Client: What is the target, and where does the binder sit on it?

Consultant: It is a nitrate reductase from Alphaproteobacteria, possibly just one domain. The site is mainly a face of beta strands, with some helix and loop residues.

Client: The target sequence is: MKNLFARRAAPGRAAEVKAWVIQHLALTDDDLVTVAELACHEPGCPPVETVVTVHGSDGSRRTWCVHRALADIDEGDVTTALSGD

The starting design, a 65-residue minibinder, is: PDYYVWFKKDGKEYERDSDSVEELIKYAKSYGFTDRRRVDDDPGVVLILYNPKESHSDVANIIRR

The two are predicted to dock like this:
């Protein structure tokens, strides 16, 4: 088992997406953003998708799906998804 | 409690607090979130679970308070 210094193979992408979410929603250090990449096997769906979840310090919970692989997401994809609610 | 899980299933929100991560895992699994996604070293995120049969935008997040 890896020690507490273990990290994902590509940690920069998840952190970059989180940073865009934090900036767009004006989140603070008291809020938590999670990012997960999932396989999609349904017809017409991209092979992968990215799920973003925000756990607000006020008790709010919000989640969005970006129909794009984590490696391919840009800031515009994030802002579009967050604006669509 | 030191931990909670939050997820959506069929348009409903579920959240449960516990001092036992294993209890929260079992709770999420009862709703179909049976597979684990490896998470980075974020100390606030214990585990992310997903439902492999649905492969949609829902995940179950187990969070350290």
């Amino acid at each position: 088992m890896k020690n507490l210094f273990a990290r994902r193979a590509a940690p920069g992408r998840a952190a970059e997406v989180k940073a865009w979410v934090i900036q767009h929603l004006a989140l603070t250090d008291d809020d938590l953003v999670t990012v997960a990449e999932l396989a999609c096997h349904e017809p017409g769906c991209p092979p992968v998708e990215t799920v973003v979840t925000v756990h607000g310090s006020d008790g709010s919970r919000r989640t969005w799906c970006v129909h794009r692989a984590l490696a391919d997401i840009d800031e515009g994809d994030v802002t579009t998804a967050l604006s669509g609610d | 409690p030191d931990y909670y899980v939050w997820f959506k299933k069929d348009g409903k929100e579920y959240e449960r607090d516990s001092d036992s991560v294993e209890e929260l895992i079992k709770y999420a699994k009862s709703y179909g979130f049976t597979d684990r996604r490896r998470v980075d070293d974020d100390p606030g995120v214990v585990l992310i679970l997903y439902n492999p049969k649905e492969s949609h935008s829902d995940v179950a997040n187990i969070i350290r308070r």

Consultant: The binder's Y4, W6 and E15 gather around target R61, while its V45, I48, Y50 and V59 cover target L32, A36, L38 and V51. All structures and binding outcomes here are computed predictions, not measurements. Each variant is made from and compared with the reference, meaning the best design so far.

Client: How would binding shift if the binder took on G44D/V45I/S55R?

Consultant: It is predicted to stay about the same, so the reference stands. Binder V45 rests on target L32, whereas I45 rests on target T34. Neither D44 nor R55 finds a steady partner, and the binder gives up the contact between its S55 and target H41.

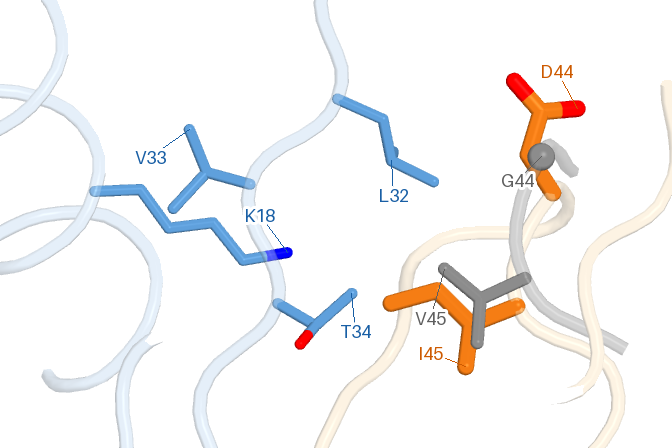
V45I and G44D near target K18, L32, V33 and T34, with old side chains gray, new ones orange and target residues blue. Dashes in these pictures mark polar contacts in a single prediction; some don't hold up in repeat predictions, and the text doesn't count them.

Client: Is Y4W/V59A/I63L bad news for binding?

Consultant: Yes, predicted binding falls sharply. In the reference, binder Y4 hydrogen-bonds to target H55 and R61, V59 covers target L38 and V51, and I63 meets target L32 and H55. Tryptophan lacks the hydroxyl and alanine covers less surface, which may matter, but the variant cannot be placed reliably, so its contacts are unknown.

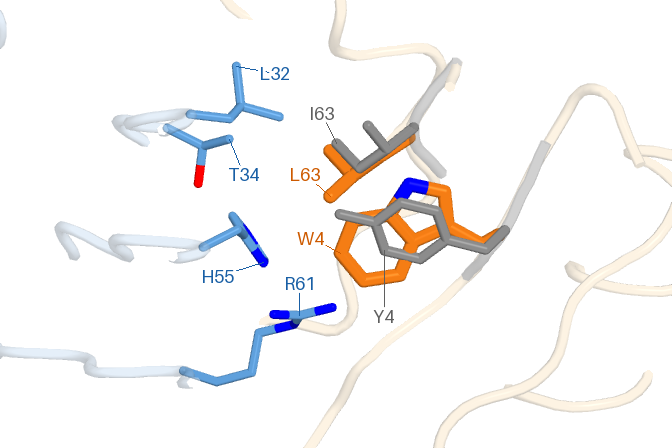
Y4W and I63L near target L32, T34, H55 and R61.

Client: Is binding preserved in the D41Y/G44D/N61Q variant?

Consultant: Preserved and improved, by prediction, and this becomes the reference. Binder D41 has no steady partner, but in a shifted pose Y41 lies against target V35, A36, E37 and L70 and hydrogen-bonds to the E37 backbone. An aromatic ring plausibly suits this largely nonpolar patch better than a carboxylate. Binder D44 gains a salt bridge to target K18, and the longer Q61 hydrogen-bonds to target T53 as well as T34. No single edit can take the credit.

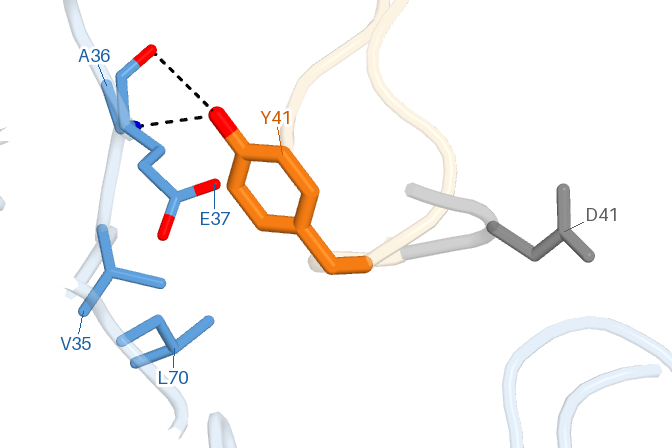
D41Y near target V35, A36, E37 and L70, with the old binder laid onto the new pose.

Client: What's the binding outcome of Y41F/H56N/R64M?

Consultant: A predicted reduction. Binder F41 covers the same patch as tyrosine but loses the hydrogen bond to the target E37 backbone. Binder H56 lies against target C40, E42 and E49 and hydrogen-bonds to E49, whereas N56 turns to target L38 and the A39 backbone. Binder position 64 stays out of steady contact. Either lost hydrogen bond could contribute.

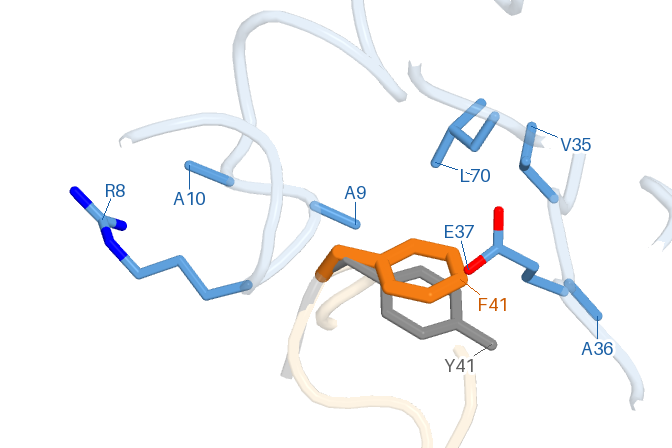
Y41F near target A9, V35, A36, E37 and L70.

Client: Could E15P/D40G/S57E give the binder a tighter hold?

Consultant: No, the modelled hold is far looser. E15P removes the salt bridge to target R61 and puts proline, which lacks a backbone NH, into a binder strand that it may distort. Binder W6 also loses target T63. Neither G40 nor E57 on the binder offers a steady contact in return.

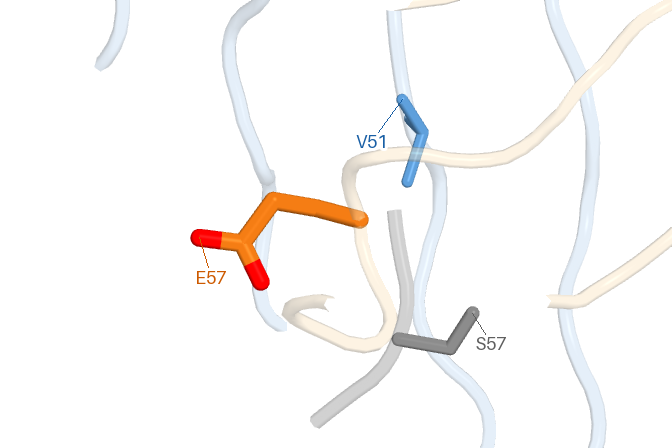
S57E near target V51, with the old binder laid onto the new pose.

Client: How would binding shift with K8R/R36Y/V45I?

Consultant: It is expected to strengthen, and all three edits enter the reference. Binder K8 has no steady partner, while R8 hydrogen-bonds to the backbone of target R61, perhaps thanks to arginine's reach and multiple donors. Binder position 36 makes no steady contact either way, and I45 rests on target T34 as valine does. The new hydrogen bond is a plausible cause, though it is not isolated.

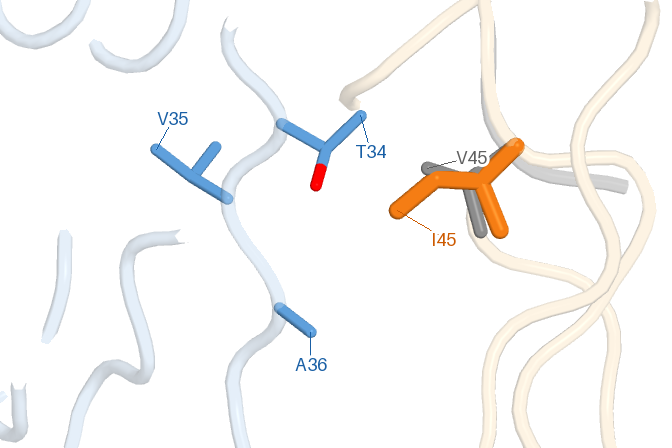
V45I near target T34, V35 and A36.

Client: Would Y4H/R37K/D42T be bad news?

Consultant: Yes, very bad news for predicted binding, and no reliable pose emerges. In the reference, binder Y4 hydrogen-bonds to target H55, and R37 to the target E37 backbone. Binder D42 pairs with target K18 and hydrogen-bonds to the V35 backbone. Threonine cannot supply that charge, but any of these edits could be responsible.

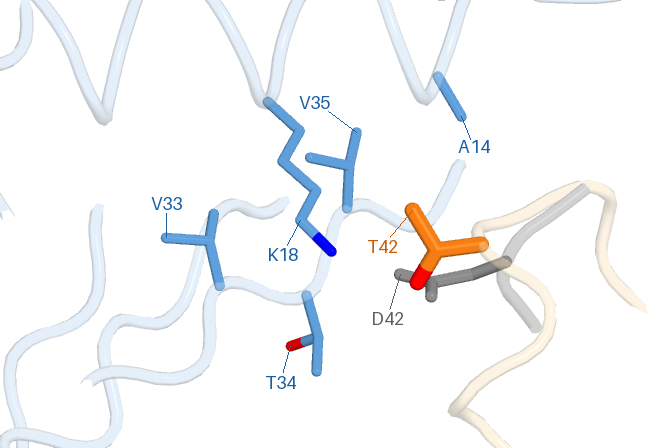
D42T near target A14, K18 and V35.

Client: Is binding preserved in the Y4T/V59Y/Q61T variant?

Consultant: No, predicted binding is reduced. Binder T4 loses the hydrogen bond to target H55, and T61 loses those to target T34 and T53, suggesting that threonine is too short at both places. At binder position 59, tyrosine meets target L38 where valine meets V51. Binder I45 and I48 pick up nonpolar contacts, apparently too little to compensate.

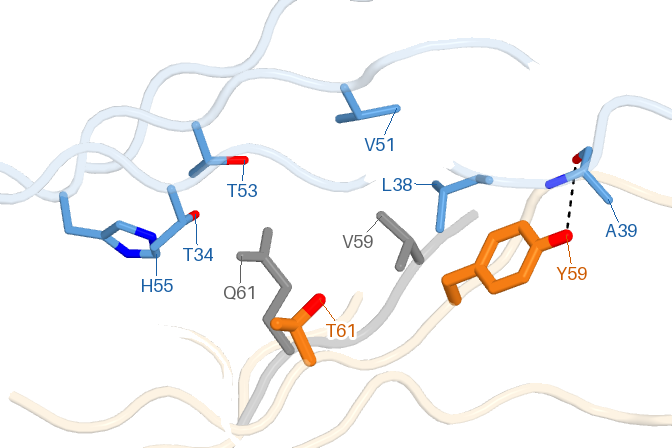
V59Y and Q61T near target T34, L38, V51 and T53.

Client: What's the binding outcome of I45L/I63E?

Consultant: A large predicted reduction. Binder L45 keeps the contact with target T34. Binder E63 stays against target H55 and adds a hydrogen bond to it, while binder Y4 switches its own from H55 to target R61. The cost of partly burying a carboxylate, or leucine's different branching, might matter, but the contacts do not clearly explain so large a drop.

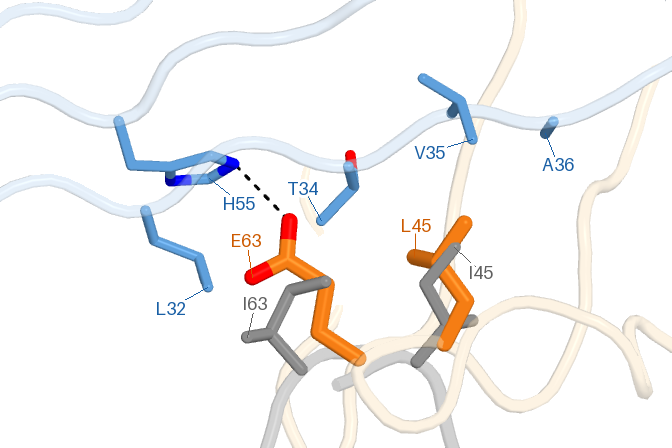
I45L and I63E near target L32, T34 and H55.

Client: Could I48V/H56K/I63L tighten the hold?

Consultant: No, the computed hold stays similar, and the reference is unchanged. Binder position 48 only grazes the target with either residue. Binder K56 keeps histidine's contacts with target C40 and E42 and forms a salt bridge to E49, while L63 still meets target H55. These replacements seem to do similar jobs, although binder Y4 loses its contact with H55.

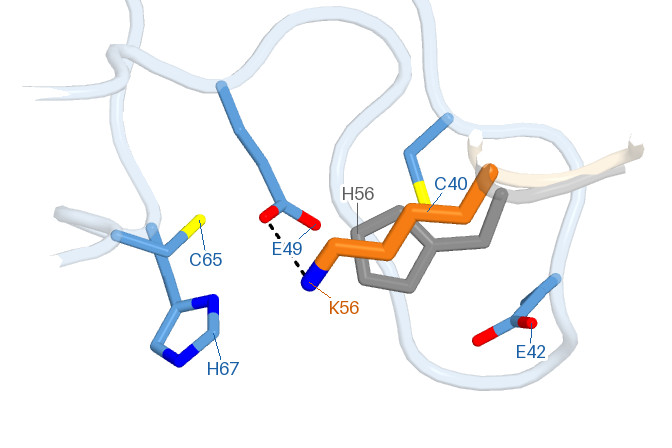
H56K near target C40, E42 and E49.

Client: How would binding shift if the binder took on Y41D/D44P/H56S?

Consultant: It is predicted to weaken greatly. Binder D41 abandons the patch that tyrosine covers, along with the hydrogen bond to the target E37 backbone. Binder P44 still touches target L32 but cannot pair with K18, and the small S56 loses target C40, E42 and E49. With these losses arriving together, the blame cannot be divided.

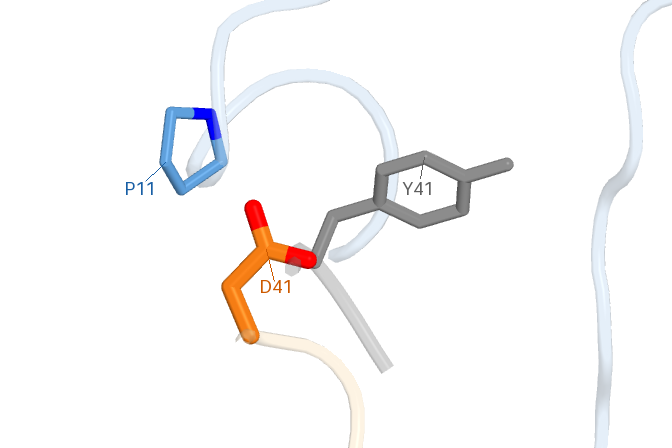
Y41D near target P11, with the old binder laid onto the new pose.

Client: Is W6Q/D44N/I63L bad news for binding?

Consultant: Yes, modelled binding is far weaker, with no trustworthy placement. Binder W6 spans target T53, R61 and T63, a surface glutamine is unlikely to cover, and N44 lacks the charge that pairs with target K18. I63L also appears in a variant with little change, so the other two edits are the likelier causes.

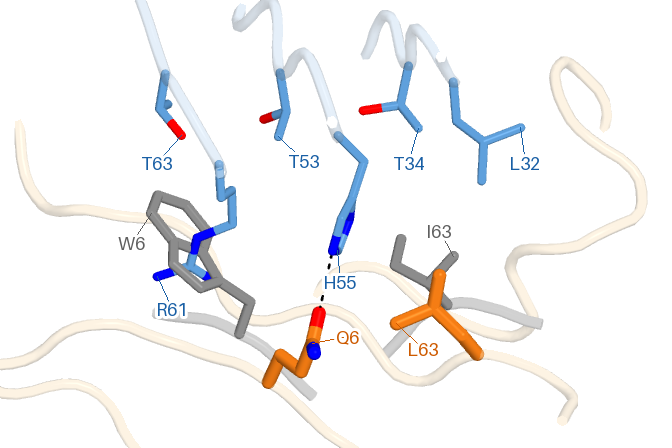
W6Q and I63L near target T53, H55, R61 and T63.

Client: Is binding preserved with Y41D/D44F/S57P?

Consultant: No, it is predicted to fall steeply. Aspartate at binder position 41 again finds no steady partner, and F44 keeps target L32 but forfeits the K18 salt bridge. Binder P57, like serine, only brushes the target, yet neighbouring S55 loses its backbone hydrogen bond to target H41 and H56 loses target C40. Proline may be reshaping that loop.

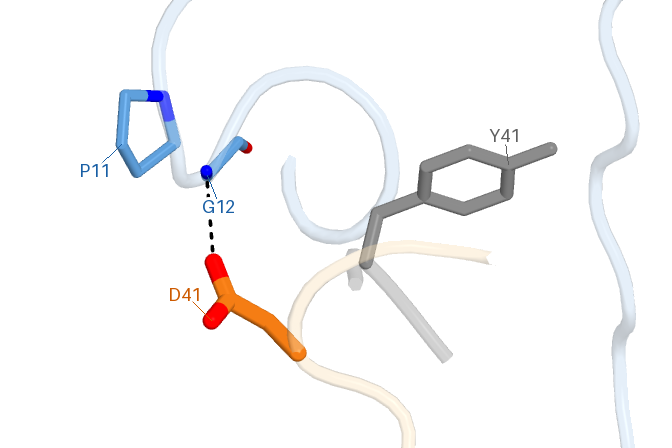
Y41D near target P11 and G12, with the old binder laid onto the new pose.

Client: What's the binding outcome of Y4E/R37Y/D44Y?

Consultant: A large computed reduction, with a pose too uncertain to read. The edits remove the binder ring lying on target H55, the arginine bonded to the target E37 backbone, and one of the carboxylates paired with target K18. Each is a possible cause.

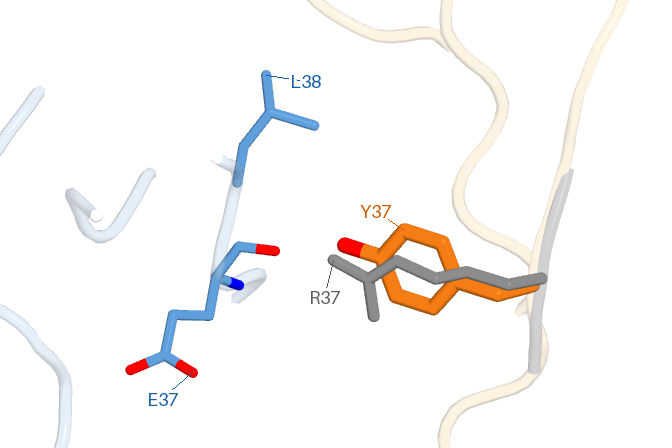
R37Y near target E37 and L38, with the variant laid onto the earlier design's pose.

Client: Could E13D/R38Y give the binder a tighter hold?

Consultant: Yes, a tighter hold is predicted, and both edits join the reference. Binder position 13 only grazes target R61 before and after, and position 38 has no steady contact in either form. Target V35 trades contact with binder Y41 for D42. These contacts do not explain the gain, which may be indirect.

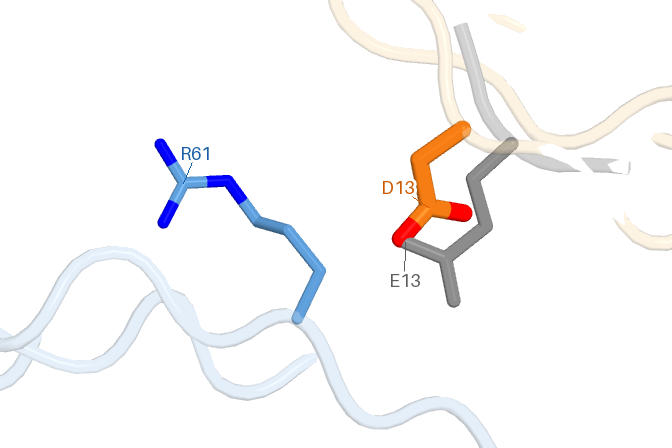
E13D near target R61.

Client: How would binding shift with Y41H/S55T/I63F?

Consultant: It is expected to weaken a great deal. Binder H41 keeps much of tyrosine's patch, and F63 touches target T34 as well as H55. However, the pose shifts: binder T55 loses serine's hold on target H41, Y4 no longer lies against target H55, and W6 leaves target T53. Reasonable local contacts may come at the expense of the overall fit.

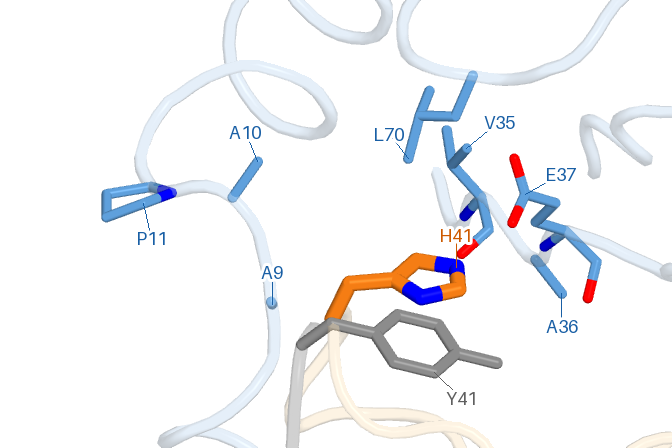
Y41H near target A9, V35, A36, E37 and L70.

Client: Is V5I/I45N/H56Y bad news?

Consultant: Yes, predicted binding drops sharply. Binder position 5 makes no steady contact either way. Binder N45 swaps isoleucine's packing on target T34 for a hydrogen bond to the V35 backbone. Binder Y56 moves toward target L38 and A39, giving up C40, E42 and the hydrogen bond to E49. Binder Y4 also loses target H55, and W6 loses target T63, so the new contacts apparently fail to replace the old.

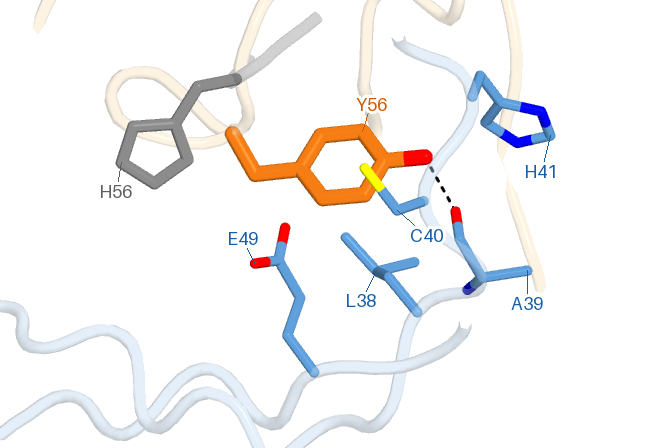
H56Y near target L38, A39, C40 and E49, with the old binder laid onto the new pose.

Client: Is binding preserved in the S55V/H56N variant?

Consultant: Yes, essentially preserved in the prediction, and the reference stays. Binder V55 still touches target H41, though without the backbone hydrogen bond. Binder N56 loses histidine's contacts, but S57 picks up a hydrogen bond to target E49, which may compensate. H56 therefore looks replaceable, at least in this setting.

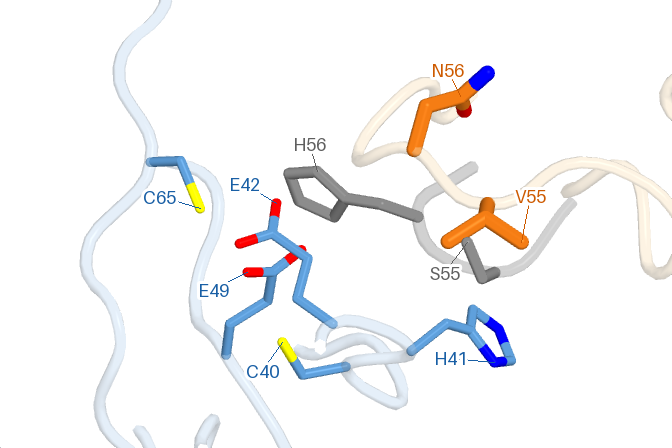
H56N and S55V near target C40, H41, E42 and E49.

Client: What's the binding outcome of E15Y/S55F/V59L?

Consultant: A predicted reduction. Binder Y15 cannot keep glutamate's salt bridge to target R61. Binder F55 lies on target E42 instead of H41, while neighbouring H56 loses packing against target C40 and E49. Binder L59 reaches target L38 as well as V51, but that seems not to offset the losses.

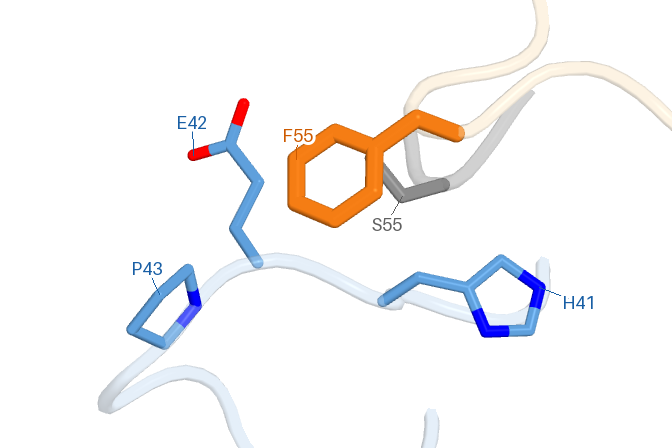
S55F near target H41, E42 and P43.

Client: Which design comes out best?

Consultant: The one carrying K8R/E13D/R36Y/R38Y/D41Y/G44D/V45I/N61Q. It is predicted to bind far better than the start, and its interface is modelled with confidence.

Its sequence is: PDYYVWFRKDGKDYERDSDSVEELIKYAKSYGFTDYRYVDYDPDIVLILYNPKESHSDVAQIIRR

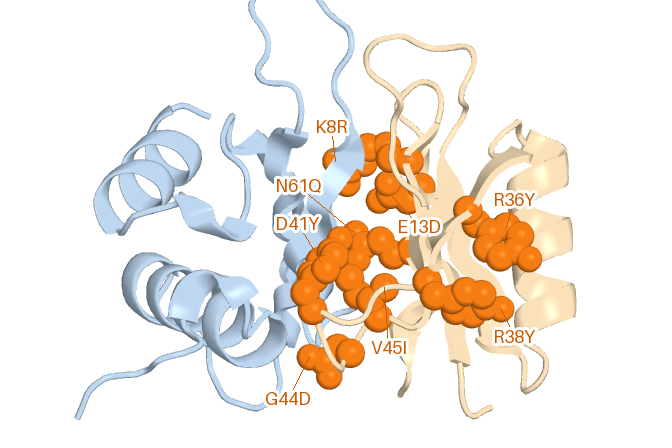
The whole final complex, with the target pale blue, the binder pale orange and side chains that differ from the start as orange spheres.

Client: What does this target want from a binder?

Consultant: The edits come in groups, so individual roles are inferences. The predictions favor tyrosine at binder position 41, covering target A10, A36, E37 and L70 while hydrogen-bonding to the E37 backbone. Beside it, they favor aspartates at 42 and 44 facing target K18, and a branched nonpolar residue such as isoleucine at 45 on target T34.

Across the target's strands, they favor aromatic binder residues, Y4 on target H55 and W6 over target T53, R61 and T63. Binder E15 pairs with the charge of target R61, R8 bonds to its backbone, and Q61 is long enough to bridge target T34 and T53. Moderate nonpolar side chains suit binder positions 59 and 63, against target V51 and H55. Binder positions 55 and 56 allow some variation, seemingly when their loop keeps a polar link to target E49.

The predictions disfavor variants that replace binder Y4, W6 or Y41, remove the acids facing target K18 or R61, or shorten Q61 to threonine. The same goes for those with proline at 15, 44 or 57, or glutamate or phenylalanine at 63. A new contact appears worthwhile only when the rest of the interface largely stays in place.